# A nanobody interface on thioredoxin

A tryptophan just ahead of the active-site cysteines marks one edge of the site studied here, on a thioredoxin from Burkholderiales. The binder is a nanobody. All structures and binding effects are model predictions, and experiments might show otherwise.

Target sequence: MNPALDDPDLRALLRATLAATPAGGAVICLCAAWCGTCRAYEPGFRQAAAAHPALAFRWLDVEDDADALGDLDIETFPTLVIGGADGAVRFAGPVLPQPAQITRLLHSLGL

Starting nanobody: QVQLQESGGGSVQAGGSLKLSCAASGRTAHVYVFGWFRQAPGQDREFVATIYSSGFTDYADSVKGRFTISRDNAKNTGYLQMNSLKPEDTAVYYCAALVASYDNPRELPVYWGQGTQVTVSS

Here is the predicted structure of the unmutated complex.
């Protein structure tokens, strides 16, 4: 099931991302090296980043980037965490890897 | 193993309605996202609608207001209610889903149905 939007570890990850890269919001993809689906996801993620230069896009590997995740317990991949400049999480969960799907979701979330 | 089983396609006159179903069967633990795509002859496959497990939905502009995507999480089934059908809606409709299986619950591969034909006559 999707992580709760009020999870304090998700909020902390979002806020740390925006502190490092000030932006109108952030899109964070959580993946693992063993996850074959994650490699298929990456082109759509980069496409969305190119289309939204006002947002911070961050790709994290849960094993390689464990320090950034702290106690966050995400065990299903790929998982996106999306929020606005106010530091509030607006979405957490997977998105279809088809073209433009991340961009469509961002539009629906007001970003 | 997970399979998507589509149903509900067929032929209707313009202005008619059809309801498509997409049932995830086999070792399905949870369906995170259902999506519908369509492909008309000589055209690229195009997005129609998505629904997330939260209930959040998105639609292509060409179908907004006429099509409604829904889901029944207890049945692992997605639906596409298509109203006010036009000849330009004629296509093979494909269900896509991100599914956590009991055998591999930590990865979310995309699964595709085999497609169901929708034909709308003038």

Numbering is sequential along each chain, without an antibody scheme. The site runs from target W34, across loops containing F77 and the hydrophobic strip P94–P97, to a helix bearing Q101 and R104. Substitutions are always in the binder, and each variant is compared with the working design, the best one so far.

## The hydrophobic strip and its borders

Y59H in CDR2 and L98Y in CDR3 together bring a large predicted loss in complex formation. Binder Y59 hydrogen-bonds through its backbone to target R104, and binder L98 rests on target P94, V95 and L96. The variant has no reliable docked arrangement. A tyrosine ring may crowd the strip, but the two effects cannot be separated.

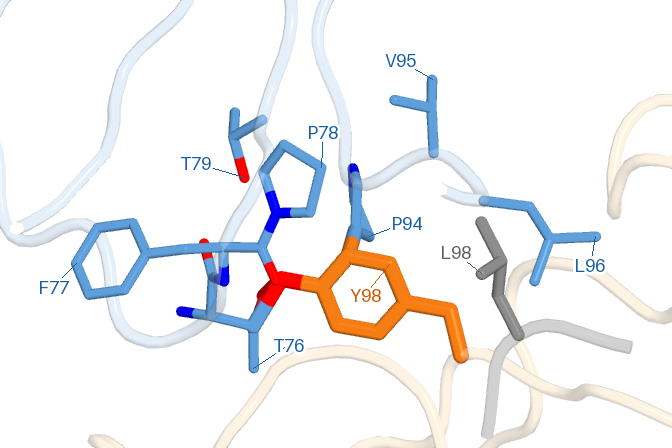
L98Y near target F77 and P94–L96, with the old side chain in gray, the new one in orange and target residues in blue. Only one of the repeated predictions is pictured each time, with dashes for its possible hydrogen bonds; the text counts only contacts that most of the models share.

With H30Y in CDR1, predicted binding drops. Neither side chain holds a steady contact with the target. Elsewhere, binder F56 gains target F91, while binder F37 and L98 lose target Q98 and L96, respectively. The contacts at position 30 do not explain the result.

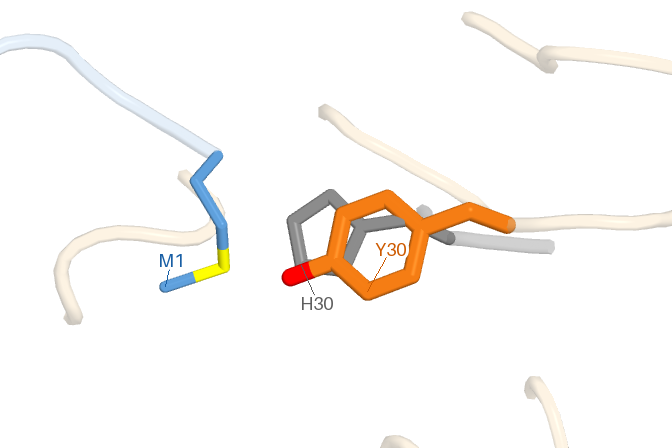
H30Y beside target M1.

Should E107D be made in CDR3, recognition is expected to continue essentially unaltered. Both acids lie against target C35 and hydrogen-bond to the backbone of target G36. The shorter aspartate adds hydrogen bonds to target T37, perhaps offset by lost packing on target L96 and Q98. E107 stays.

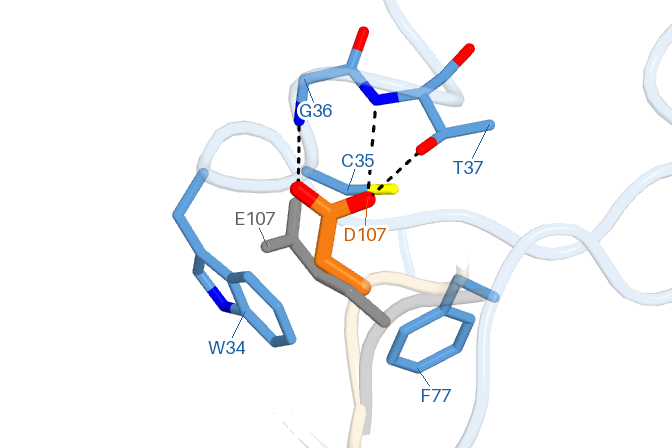
E107D with target W34–T37 and F77.

The variant combining D58W in CDR2 with L98W looks, in the model, like a far worse binder than the working design. Binder D58 forms a salt bridge with target R104, which tryptophan cannot do, and the other tryptophan adds bulk over the strip. No dependable pose emerges, and either substitution could be responsible.

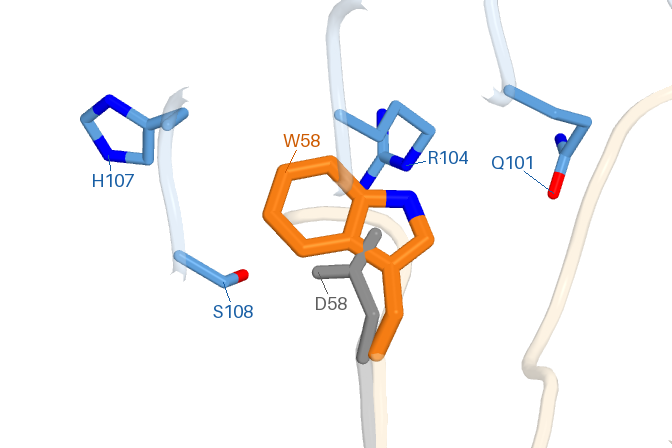
D58W, overlaid on the earlier design's pose, with target Q101, R104, H107 and S108.

For V110E in CDR3, the predicted consequence is a gain in complex formation. Valine simply packs against target P97. Glutamate keeps that contact and adds a hydrogen bond to target Q98, suggesting that a long side chain with a polar tip suits the end of the strip. V110E enters the working design.

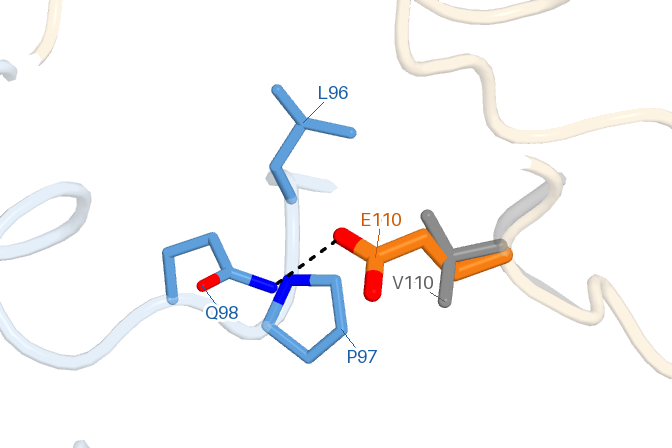
V110E with target L96, P97 and Q98.

## The target's helix and the loop around T76

Given Y32P in CDR1 and P105T in CDR3, modelled binding stays level. Binder Y32 covers target M1, T76 and P94, whereas proline reaches only P94. Binder residue 105, previously just grazing target T76, now hydrogen-bonds to it through the backbone. These changes may cancel, and neither substitution is kept.

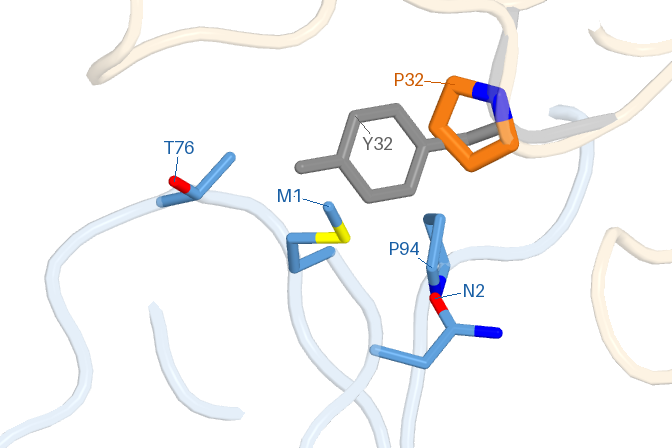
Y32P with target M1, N2, T76 and P94.

If Y52F is made in CDR2, recognition is predicted to deteriorate. Both rings pack against target F91, V95 and L105. Phenylalanine also touches target Q101, which gains a hydrogen bond from binder T50 but loses contact with binder F47. The hydroxyl may suit this partly polar border, although no lost hydrogen bond accounts for the effect.

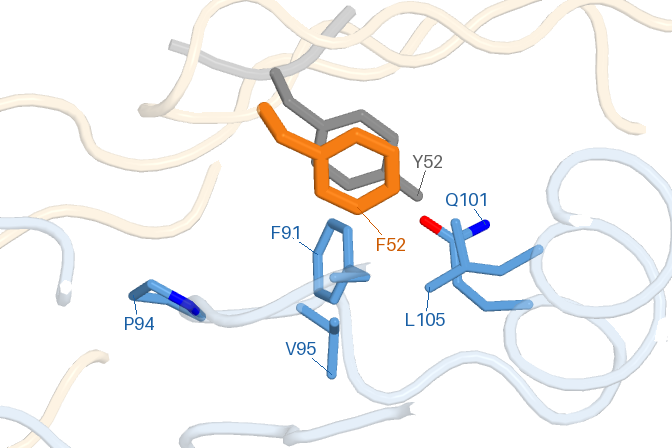
Y52F with target F91, V95, Q101 and L105.

The D58N variant is modelled as a far worse binder than the working design. Asparagine preserves the packing on target R104 and a hydrogen bond to target S108, but cannot form the salt bridge. Binder D61 pairs with R104 instead, and binder Y52 loses target V95. Because the shape hardly changes, the result suggests that negative charge matters at this exact position.

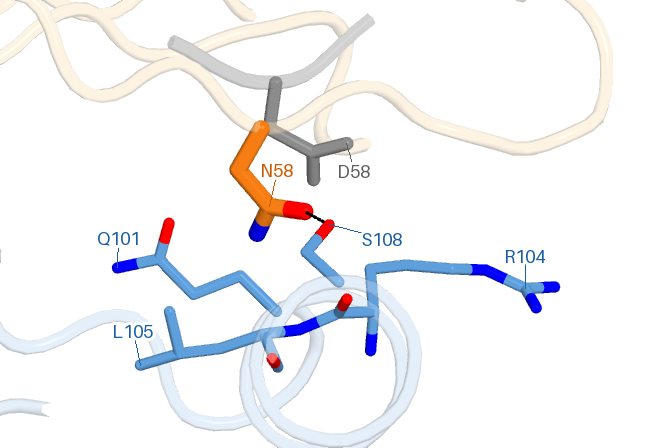
D58N with target Q101, R104, L105 and S108.

R106N and E110L, both in CDR3, make no appreciable difference to predicted complex formation. Asparagine loses arginine's hydrogen bond to the backbone of target I74, but keeps its E75 contacts and its main-chain pairing with target F77, which needs no particular side chain. Leucine retains target P97 without the bond to Q98, so that bond appears dispensable in this combination. Neither substitution is adopted.

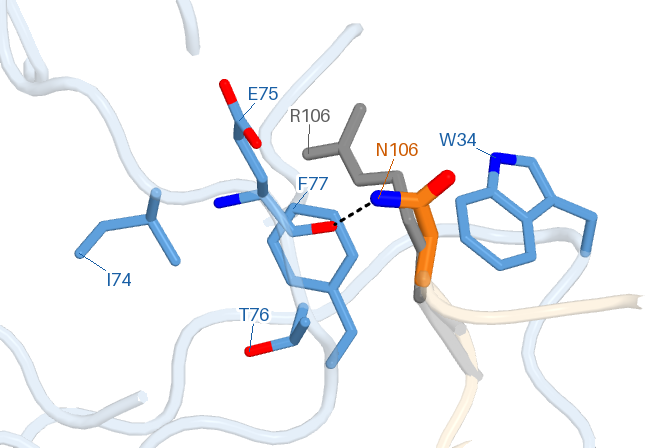
R106N with target W34 and I74–F77.

Predicted binding drops sharply with T50D in CDR2. Threonine only brushes target L96 and Q101, and aspartate only brushes target Q101 and R104. Binder framework residues F37 and F47 lose their packing on target L96 and Q101, respectively. A plausible cause is a partly sheltered charge that forms no salt bridge despite the nearby arginine.

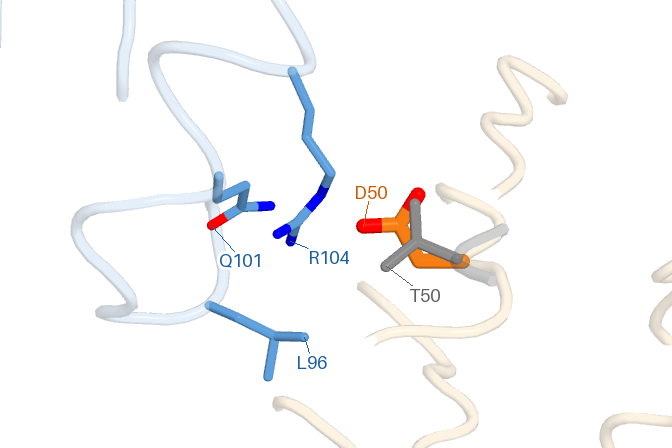
T50D with target L96, Q101 and R104.

## CDR3 and the edges of the site

Should L108A and E110Y be made together in CDR3, recognition is expected to deteriorate. Alanine keeps target T76 and adds a backbone hydrogen bond to it, but gives up leucine's packing on target F77 and P94 and the main-chain pairing with F77. Tyrosine spreads over target L96–Q98 and still bonds to Q98, while binder L98 loses L96. This variant alone cannot assign the loss to either substitution.

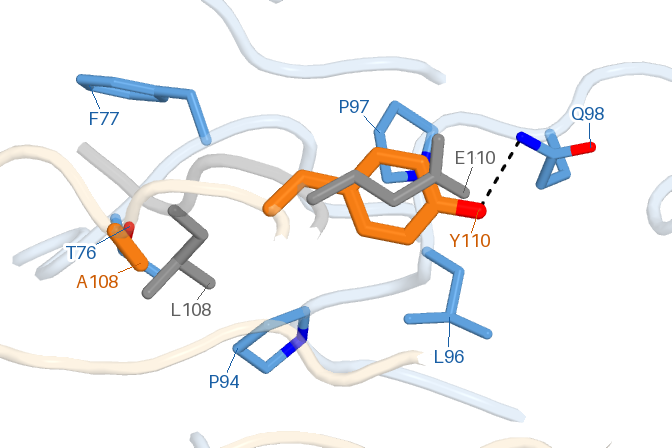
E110Y and L108A with target T76, F77, P94 and L96–Q98.

The variant carrying H30R in CDR1 and P109E in CDR3 looks like a better binder in the prediction. Where histidine has no steady partner, arginine forms a salt bridge with target E75. Binder residue 109 only skims target T37 before and after, while binder N104 gains packing on target W34. The salt bridge is an attractive explanation, but removing a proline could also let CDR3 settle differently. Both substitutions join the working design.

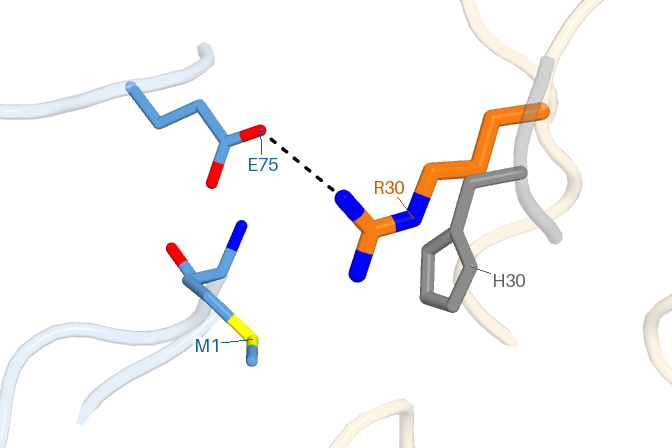
H30R with target M1 and E75.

For L98N with N104D, both in CDR3, the computed consequence is a loss in complex formation. Leucine now spans target P94–P97. Asparagine packs only on L96, though it hydrogen-bonds to the V95 backbone. Binder residue 104 stays against target W34, and binder R106 loses its bonds to the backbone of target I74 and E75. Reduced coverage of the strip or the added charge could be responsible.

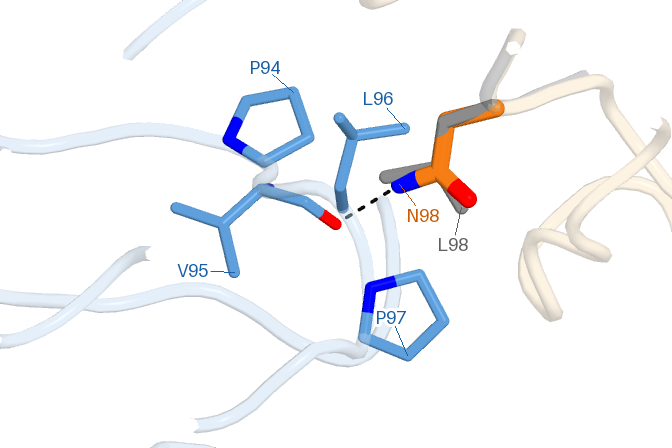
L98N with target P94–P97.

Given S54D in CDR2, modelled binding falls steeply. Serine makes only marginal contact with target N2, yet with aspartate the complex has no trustworthy pose. The target's N-terminal segment is rich in aspartate, so charge repulsion is possible, but no contact demonstrates it.

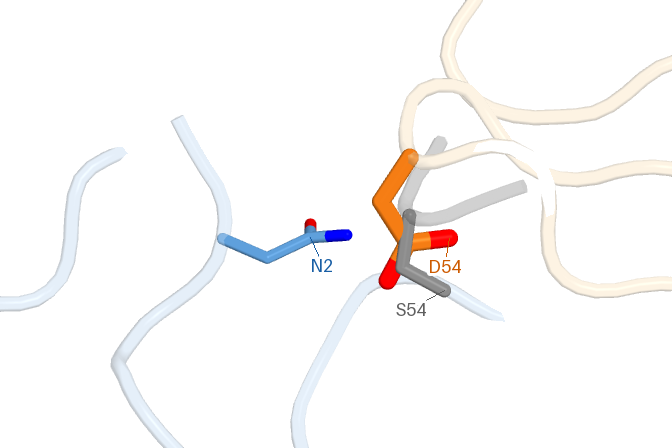
S54D, overlaid on the earlier design's pose, beside target N2.

If N104V is made in CDR3, recognition is predicted to worsen. Both side chains pack on target W34, so greater hydrophobicity brings no evident benefit there. Binder L108 loses its packing on target F77, which suggests that the branched valine alters the shape of the loop.

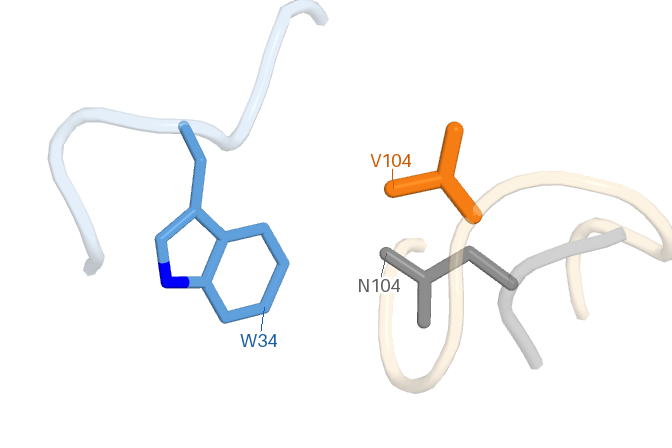
N104V beside target W34.

## The target's N terminus and central loops

The S54V variant in CDR2 is modelled as neither a better nor a worse binder than the working design. Valine turns serine's slight contact into packing on target M1 and N2, while binder F56 loses target F91. Tolerance of valine suggests that the predicted penalty for aspartate reflects charge more than size. S54 stays.

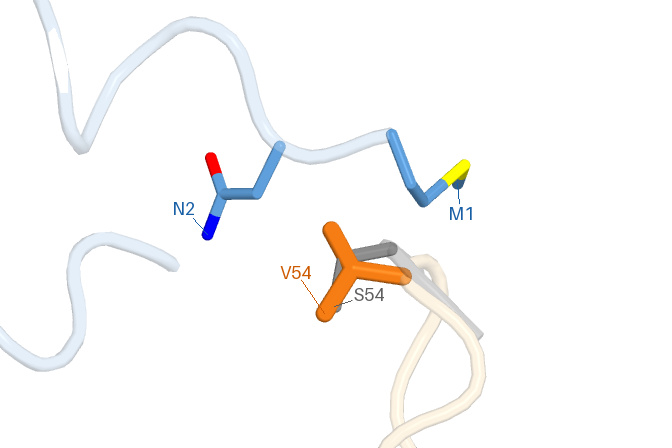
S54V with target M1 and N2.

L108A alone, in CDR3, yields a predicted gain in complex formation. Alanine gives up leucine's packing on target F77 and P94, but here keeps the backbone hydrogen bonds to target T37 and F77 and adds one to T76. Binder F56 also gains target S108 and L109. A smaller side chain may let the main chain seat more closely. The earlier predicted loss with L108A may therefore reflect E110Y or the absence of H30R and P109E. L108A is carried forward.

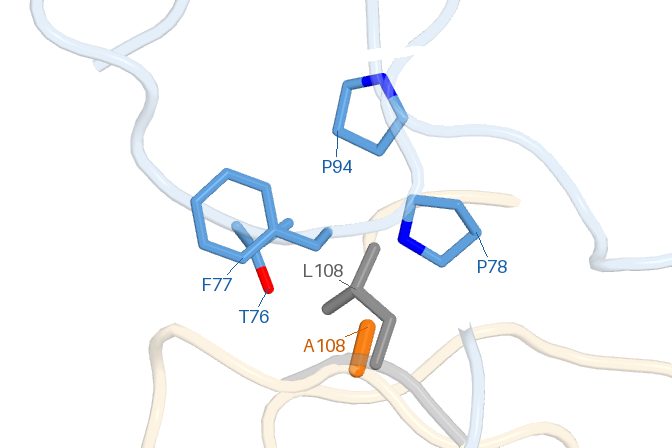
L108A with target T76, F77, P78 and P94.

With L98Q in CDR3, predicted binding holds level. Leucine covers target P94–L96, and glutamine shifts along to V95–P97. The position thus tolerates a polar tip, perhaps because glutamine is long enough to lie along the strip without the bulk of a ring. L98 stays.

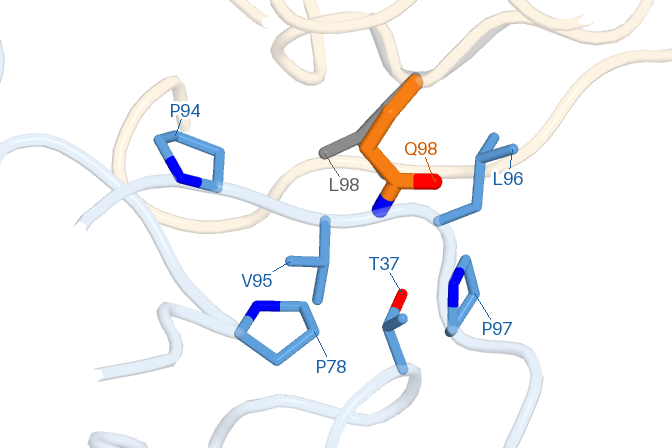
L98Q with target T37, P78 and P94–P97.

Should V33L be made in CDR1, recognition is expected to deteriorate. Leucine touches the same target residues as valine, V95 and L96. However, binder Y52 moves from target V95 toward Q101, binder F47 loses Q101, and binder D58 loses its salt bridge to target R104. The extra bulk probably displaces its neighbors, and V33 is retained.

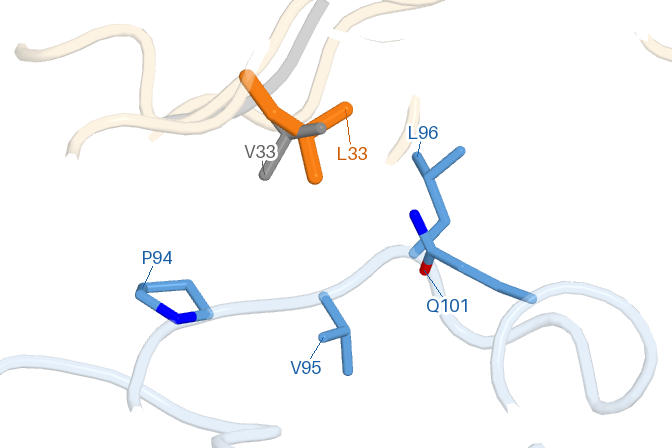
V33L with target P94–L96 and Q101.

## What the target favors

The best design overall carries H30R, L108A, P109E and V110E. It is predicted to bind far better than the starting nanobody, with a confidently modelled interface.

Final nanobody: QVQLQESGGGSVQAGGSLKLSCAASGRTARVYVFGWFRQAPGQDREFVATIYSSGFTDYADSVKGRFTISRDNAKNTGYLQMNSLKPEDTAVYYCAALVASYDNPREAEEYWGQGTQVTVSS

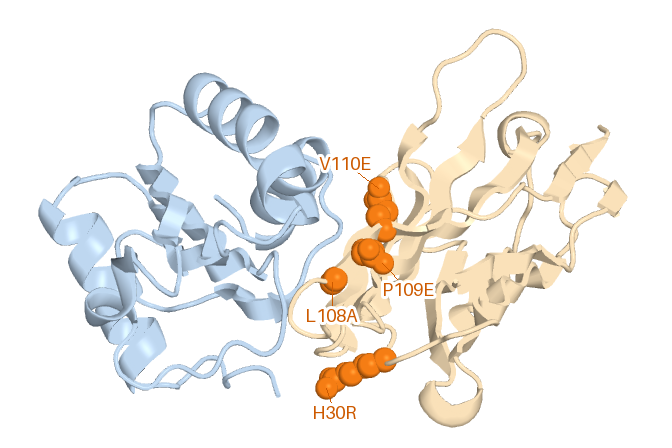
The whole final complex, with the target in pale blue, the binder in pale orange and side chains that differ from the start as orange spheres.

The predictions favor a hydrophobic center of closely fitted side chains. Binder V33, F37 and L98 cover the target's P94–Q98 stretch, while binder F47, Y52 and F56 lie against the helix and neighboring surface. Valine is preferred to leucine at binder position 33, tyrosine to phenylalanine at 52, and leucine or glutamine serves at 98.

Around this center, they favor specifically placed charges: aspartate at binder position 58 against target R104, and glutamate at 110 reaching target Q98. Arginine at 30 pairs with target E75, although its predicted benefit is seen only together with P109E. Near the active site, they favor CDR3 main-chain bonding to target T76 and F77, with alanine at binder position 108, either acid at 107 and asparagine at 104 beside target W34.

The predictions disfavor aspartate at binder positions 50 and 54, loss of the charge at 58, tyrosine at 30, valine at 104 and extra bulk at 33. Aromatic residues at 98 and 110 also look unfavorable, though they appear only alongside other substitutions.